Scientist: The target is a bacterial N-acetyltransferase, and the site on it is a stretch of strands with neighboring loops.

Target sequence: MEEVRRLRCDGRDGAPLGGSPAPRRRTKRHGRGHPVLGDEVDGSGGVVGWAAIGPWSPRGAYRRTGETSVYVEPEHRGAGIGKALLADLVERARGLDEIHVLLARISQPNPASVAAHTAAGFRSFGVQRRCGEKLGRILDVELFDLDLDG

Starting minibinder, 69 residues: MTFEEVEEYVKNFDYSEEFEKEALKDPELKKLFRRVLKELMDEGDEHEAIDAMSAMNFFDELEKELKNQ

Here is the predicted structure of the unmutated complex.
Amino acid sequence: MEEVRRLRCDGRDGAPLGGSPAPRRRTKRHGRGHPVLGDEVDGSGGVVGWAAIGPWSPRGAYRRTGETSVYVEPEHRGAGIGKALLADLVERARGLDEIHVLLARISQPNPASVAAHTAAGFRSFGVQRRCGEKLGRILDVELFDLDLDG
Amino acid sequence: MTFEEVEEYVKNFDYSEEFEKEALKDPELKKLFRRVLKELMDEGDEHEAIDAMSAMNFFDELEKELKNQ
């Protein structure tokens, strides 16, 4: 699982950027106002989309199940970036042979996320009814999976 | 709040919905909140990256909902 962690996209041609995580922000930082420079750092010219696989459960018995997540900056949505990131993430997962199933949890309603996952080959296998709460609203979470060994 | 206080608060995912609403009202806090989450998406471990992406998605949804009220 450590080899397939995250993908990024800068938005230019919809192609994902490869990359392993770099745990630099986990270290201490000194002083206020010393985070990042203003040039590339404000994010305006950088990465606009992300996708990653993480562990679904900390228990070793479930190490073959990865959980996927995708984020695309709102201004770049509707251009297929999320679909491209997810498709590439799936292809990388197939190449590793360590993961058998990808799992996604999609808070409902979210037709864009459902469409992107369906296009990548995920299928819905159920709804966790009333398992979440945001803005005082009770949420259903639809469960999607993709069997990579098919 | 100082940058370091906000960074620690956010990276531990220990903030409330009320904090998110405050961030949406304060342009400097909003910028800092999003920057910390993006840094976690780029450089965090797999747990932090997944959680940060979920948090960013929720934050964008909250902003959209509050604008439509």

How does it sit?

Colleague: Its third and fourth helices lie across the target's Trp50 to Pro55 and Tyr71, with charged contacts at target Glu73, Arg77 and Arg137. All structures and outcomes here are computed predictions, untested by experiment.

Scientist: In the binder, Phe3 has no steady target contact, and Phe58 packs on target Lys134. Does F3H/F58L undermine what the starting design does well?

Colleague: Yes, predicted binding weakens. Leu58 touches target Lys134 and Leu135, but the pose shifts, and binder Glu17 and Arg34 lose polar contacts. His3 makes no steady contact, and either substitution could be responsible. The start remains the running best.

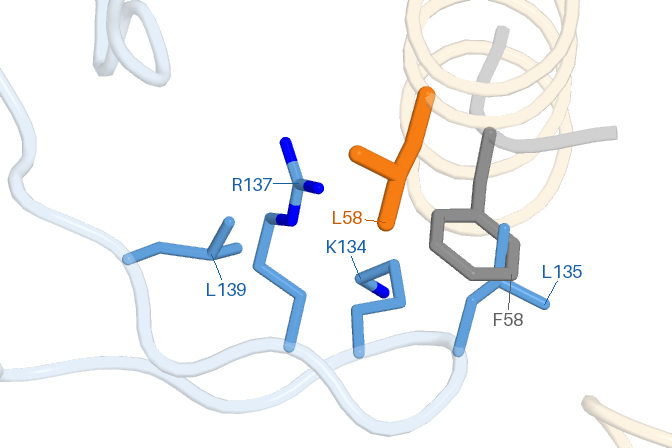
F58L near target Lys134 and Leu135, with the old side chain gray, the new one orange and target residues blue. These views use one predicted model apiece and draw its polar contacts as dashes; the discussion ignores those that don't recur across predictions.

Scientist: Binder Leu40 grazes target Arg6, Glu48 has no steady partner, and Met53 rests on target Trp50, Ala51, Ala52, Ser69 and Tyr71. Does L40Y/E48L/M53H make a better binder?

Colleague: No, a far worse one in prediction, with no reliable pose. A polar, rigid histidine may fit poorly where flexible methionine lay, though it isn't tested alone.

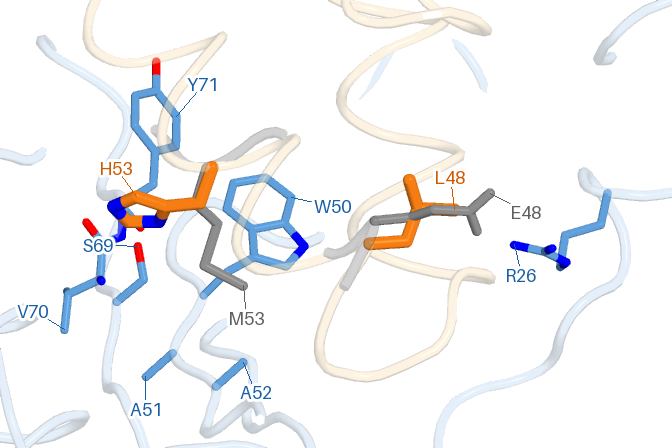
M53H and E48L overlaid on the starting pose, with target Trp50 and Tyr71.

Scientist: Binder Glu39 has no steady contact, Glu46 packs on target Gly54 and Pro55, and Asn57 touches target Tyr71 and hydrogen-bonds to the Val70 backbone. What does E39Y/E46T/N57Q do to affinity?

Colleague: It raises predicted affinity, making this the running best. In a shifted pose, Thr46 packs on target Val4, while Gln57 keeps Tyr71 and hydrogen-bonds to target Arg77. Tyr39 finds no steady partner. Glutamine's reach and threonine's methyl group may both help, but the credit can't be divided.

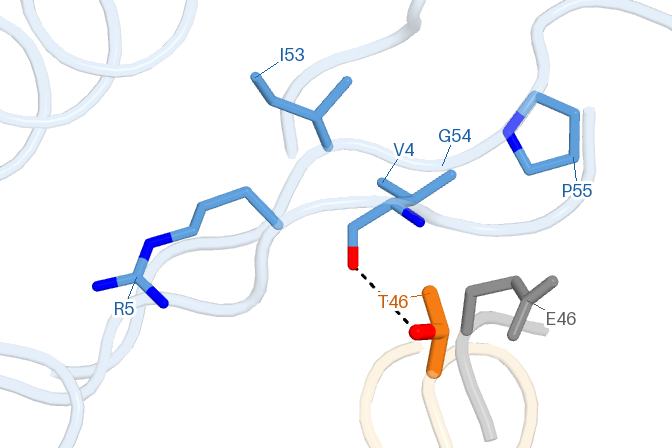
E46T near target Val4, Gly54 and Pro55.

Scientist: Binder Lys38 now packs on target Trp50, hydrogen-bonds to the Val47 backbone and pairs with Glu73. Ala55 has no steady contact. Is K38R/A55N an improvement?

Colleague: Predicted binding is neither better nor worse, so the running best stays. Arg38 keeps only the Glu73 salt bridge, and Asn55 finds no partner. Preserving the positive charge may be enough here.

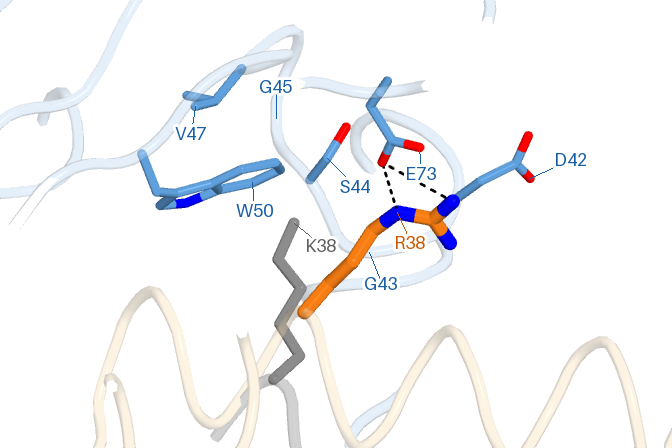
K38R near target Val47, Trp50 and Glu73.

Scientist: Binder Asp60 hydrogen-bonds to target Tyr71, packs on Pro74 and pairs with Arg77, while binder Glu61 pairs with target Lys134. Should D60E/E61L count as gaining binding?

Colleague: No, it is predicted to lose a great deal, and the binder can't be placed with confidence. Leucine cannot form a salt bridge, and the longer glutamate may overshoot Asp60's partners.

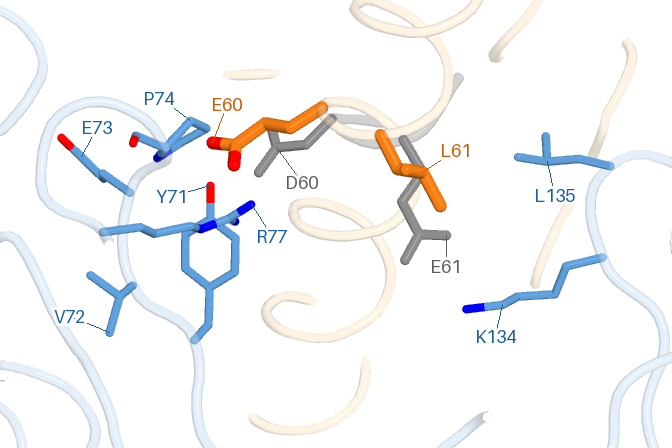
D60E and E61L overlaid on the running best's pose, with target Tyr71, Arg77 and Lys134.

Scientist: Binder Glu61 and Glu65 form salt bridges with target Lys134 and Arg137, respectively. Is E61K/E65I likely to gain or lose affinity?

Colleague: It is predicted to lose heavily, and no dependable pose emerges. Both acids are gone and a positive charge is added, which probably suits this basic patch badly.

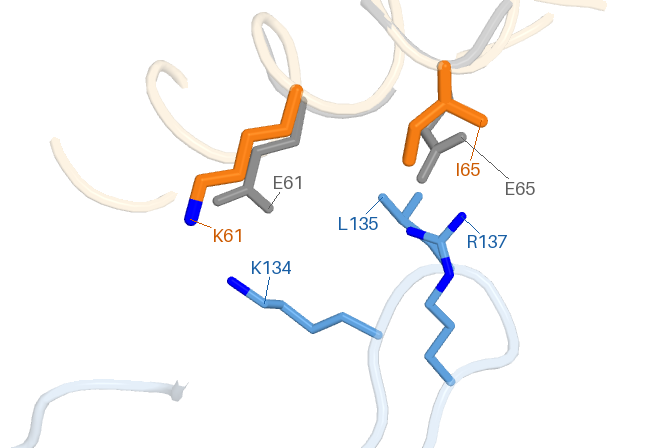
E61K and E65I overlaid on the running best's pose, with target Lys134 and Arg137.

Scientist: Binder Ile50 packs on target Ala52, and Glu65 pairs with target Arg137. Does I50L/E65G undermine the running best?

Colleague: Yes, severely, in the prediction. Leu50 still touches Ala52, but Gly65 has no steady contact, and the shifted pose also breaks binder Glu61's salt bridge. Glycine removes a charge and may loosen the helix, though leucine could contribute too.

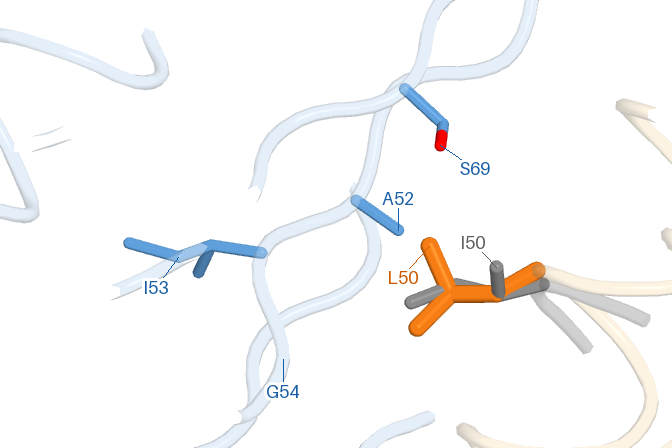
I50L near target Ala52, Gly54 and Ser69.

Scientist: Binder Met41 packs on target Trp50 and Tyr71, while Glu43 and Asp45 just brush target Arg6. Does M41D/E43L/D45E make a better binder?

Colleague: No, the predicted binder is much worse, and its placement is uncertain. Putting a charged aspartate against two aromatic rings is the likeliest cost among the three changes.

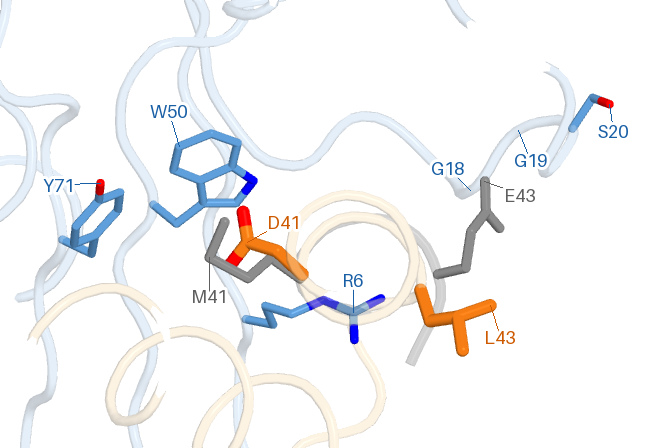
M41D and E43L overlaid on the running best's pose, with target Arg6, Trp50 and Tyr71.

Scientist: Binder Asp42 hydrogen-bonds to target Trp50 and makes a backbone hydrogen bond with Arg8. Ile50 touches target Ala52. What does D42N/I50M do to affinity?

Colleague: Predicted affinity rises, and this mutant becomes the running best. The pose shifts, and Asn42 keeps the Trp50 bond while its backbone bond moves to target Arg6. Met50 covers target Ala52 and Gly54, and binder Met53 picks up target Ala51. A long, unbranched side chain may lie better over these small residues, although asparagine may share the credit.

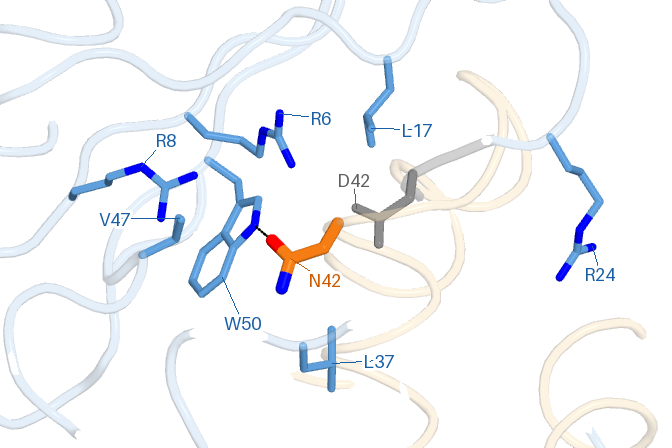
D42N near target Arg6, Arg8 and Trp50.

Scientist: Binder Met53 now spans target Trp50, Ala51, Ser69, Val70 and Tyr71, and Glu65 still pairs with target Arg137. Is M53I/E65D an improvement?

Colleague: No, it's a large predicted regression. Asp65 keeps the salt bridge, but Ile53 reaches only Trp50 and Ser69, and binder Asp60 loses target Pro74. That suggests the shorter, branched isoleucine cannot cover methionine's patch.

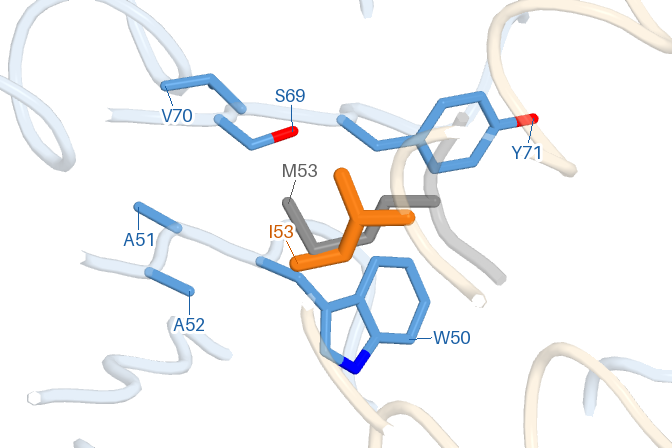
M53I near target Trp50, Ser69 and Tyr71.

Scientist: Neither Glu20 nor Leu24, in the binder's second helix, steadily touches the target. Should E20D/L24I count as gaining binding?

Colleague: No, it loses predicted binding. Neither new residue makes steady contact, so the interface doesn't explain it. Both are poorer helix formers than the residues they replace, which might matter.

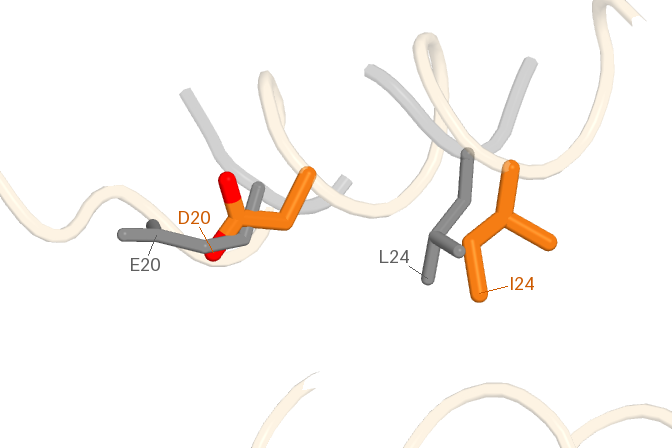
E20D and L24I, with no target residue close enough to draw.

Scientist: Binder Met53 lies across target Trp50 and the Ser69 to Tyr71 strand, and Glu61 pairs with target Lys134. Is M53I/E61M likely to gain or lose affinity?

Colleague: A large loss is expected. Ile53 again misses target Ala51 and Tyr71, and Met61 only skims target Ser107 and Leu139. Reduced packing and the missing salt bridge could both contribute.

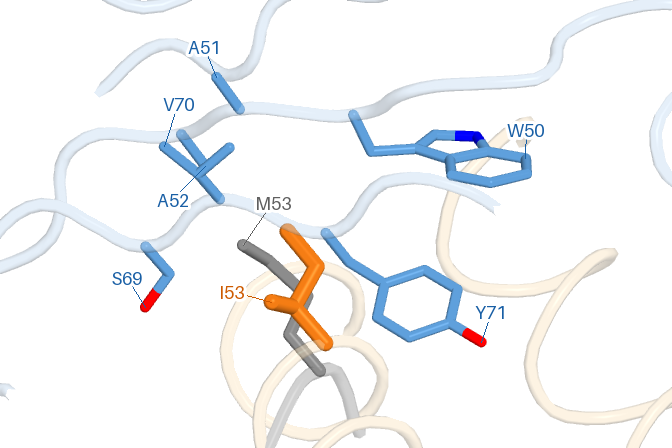
M53I near target Ala51, Val70 and Tyr71.

Scientist: Binder Lys38 touches target Trp50 and Glu73, Ala49 grazes target Val4, and Ala55 has no steady partner. Does K38R/A49I/A55N undermine the running best?

Colleague: Yes, predicted binding falls. Arg38 keeps Glu73, Ile49 packs on target Arg6, and Asn55 hydrogen-bonds to target Lys134, but the pose shifts and binder Glu61 loses its salt bridge. K38R/A55N was neutral earlier, so the bulkier Ile49 is the suspect, though the background design differs too.

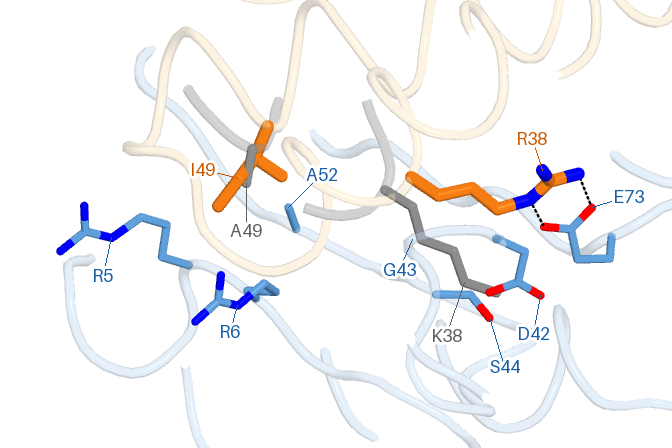
K38R and A49I near target Arg6 and Glu73.

Scientist: Binder Arg35 and Glu43 lightly touch target Leu37 and Arg25, respectively. His47 hydrogen-bonds to target Glu2 and packs on Pro55. Does R35E/E43F/H47N make a better binder?

Colleague: No, it's about the same in prediction, and isn't carried forward. Glu35 has no steady contact, Phe43 packs on target Pro21, and Asn47 merely brushes Pro55. These contacts may matter little, or the gain may offset the losses.

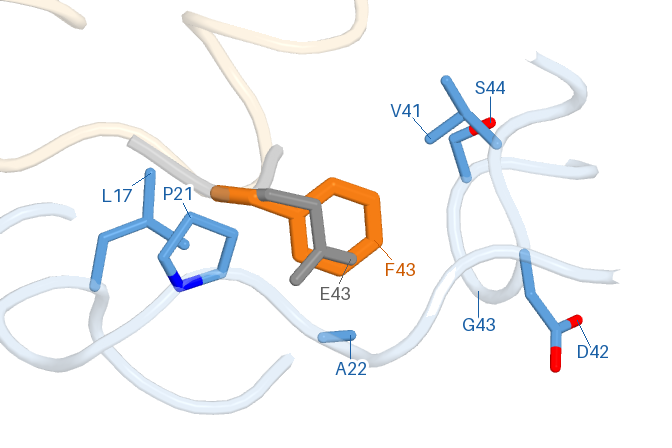
E43F near target Leu17 and Pro21.

Scientist: Binder Lys38 packs on target Trp50 and pairs with Glu73, and binder Glu61 pairs with target Lys134. What does K38E/E61I do to affinity?

Colleague: It sharply reduces predicted affinity. Glu38 still packs on Trp50 but puts a negative charge beside Glu73, and Ile61 scarcely reaches target Arg137. Two lost salt bridges and added repulsion plausibly explain it.

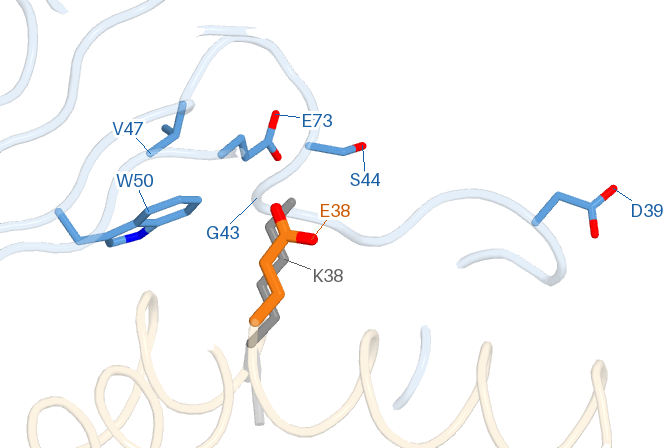
K38E near target Trp50 and Glu73.

Scientist: Binder Met53 covers the patch by target Trp50 and Tyr71, and Leu62 packs on target Leu135. Is M53H/L62Q an improvement?

Colleague: No, a major predicted regression, without a trustworthy pose. Both substitutions put polar groups where nonpolar side chains packed, and either could be costly.

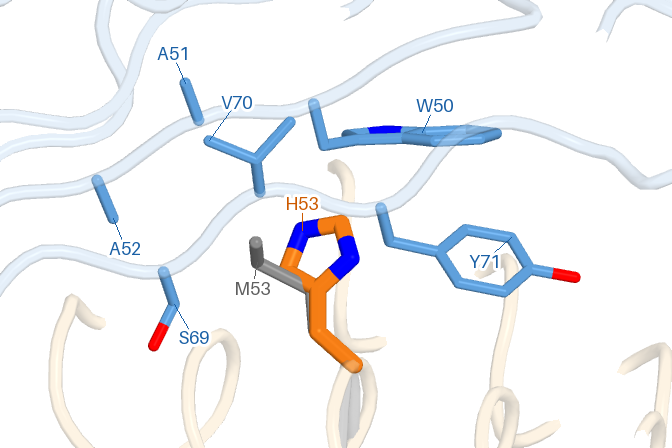
M53H overlaid on the running best's pose, with target Trp50, Ser69 and Tyr71.

Scientist: Which design comes out best overall?

Colleague: The one carrying E39Y/E46T/N57Q and D42N/I50M. It is predicted to bind far better than the start, with a confidently modelled interface.

Final sequence: MTFEEVEEYVKNFDYSEEFEKEALKDPELKKLFRRVLKYLMNEGDTHEAMDAMSAMQFFDELEKELKNQ

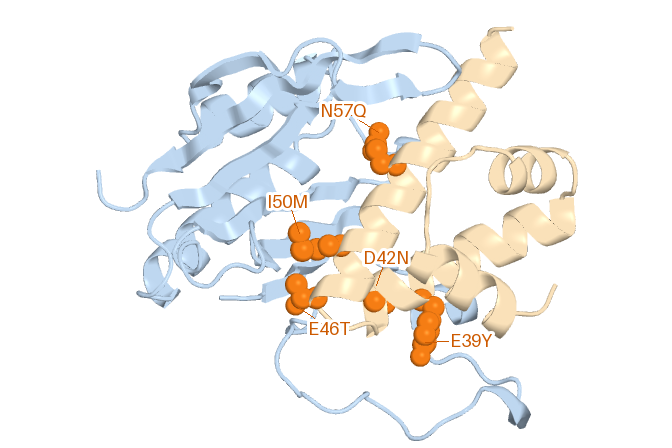
The whole final complex, with the target pale blue, the binder pale orange and side chains that differ from the start as orange spheres.

Scientist: What does this target want from a binder?

Colleague: The predictions favor flexible, nonpolar side chains at the center: binder Met41 and Met53 against target Trp50 and Tyr71, and Met50 over target Ala52 and Gly54. Around them, the best design has binder Asn42 and Gln57 hydrogen-bonding to target Trp50 and Arg77, and binder Thr46 and Leu62 packing on target Val4 and Leu135.

They also favor matched charges: a positive residue at binder position 38 for target Glu73, and binder Asp60, Glu61 and Glu65 for target Arg77, Lys134 and Arg137. They argue against removing or reversing those charges, placing isoleucine or histidine at binder position 53, or putting an acid at 41. Every mutant combines substitutions, so each preference for a single position remains an inference.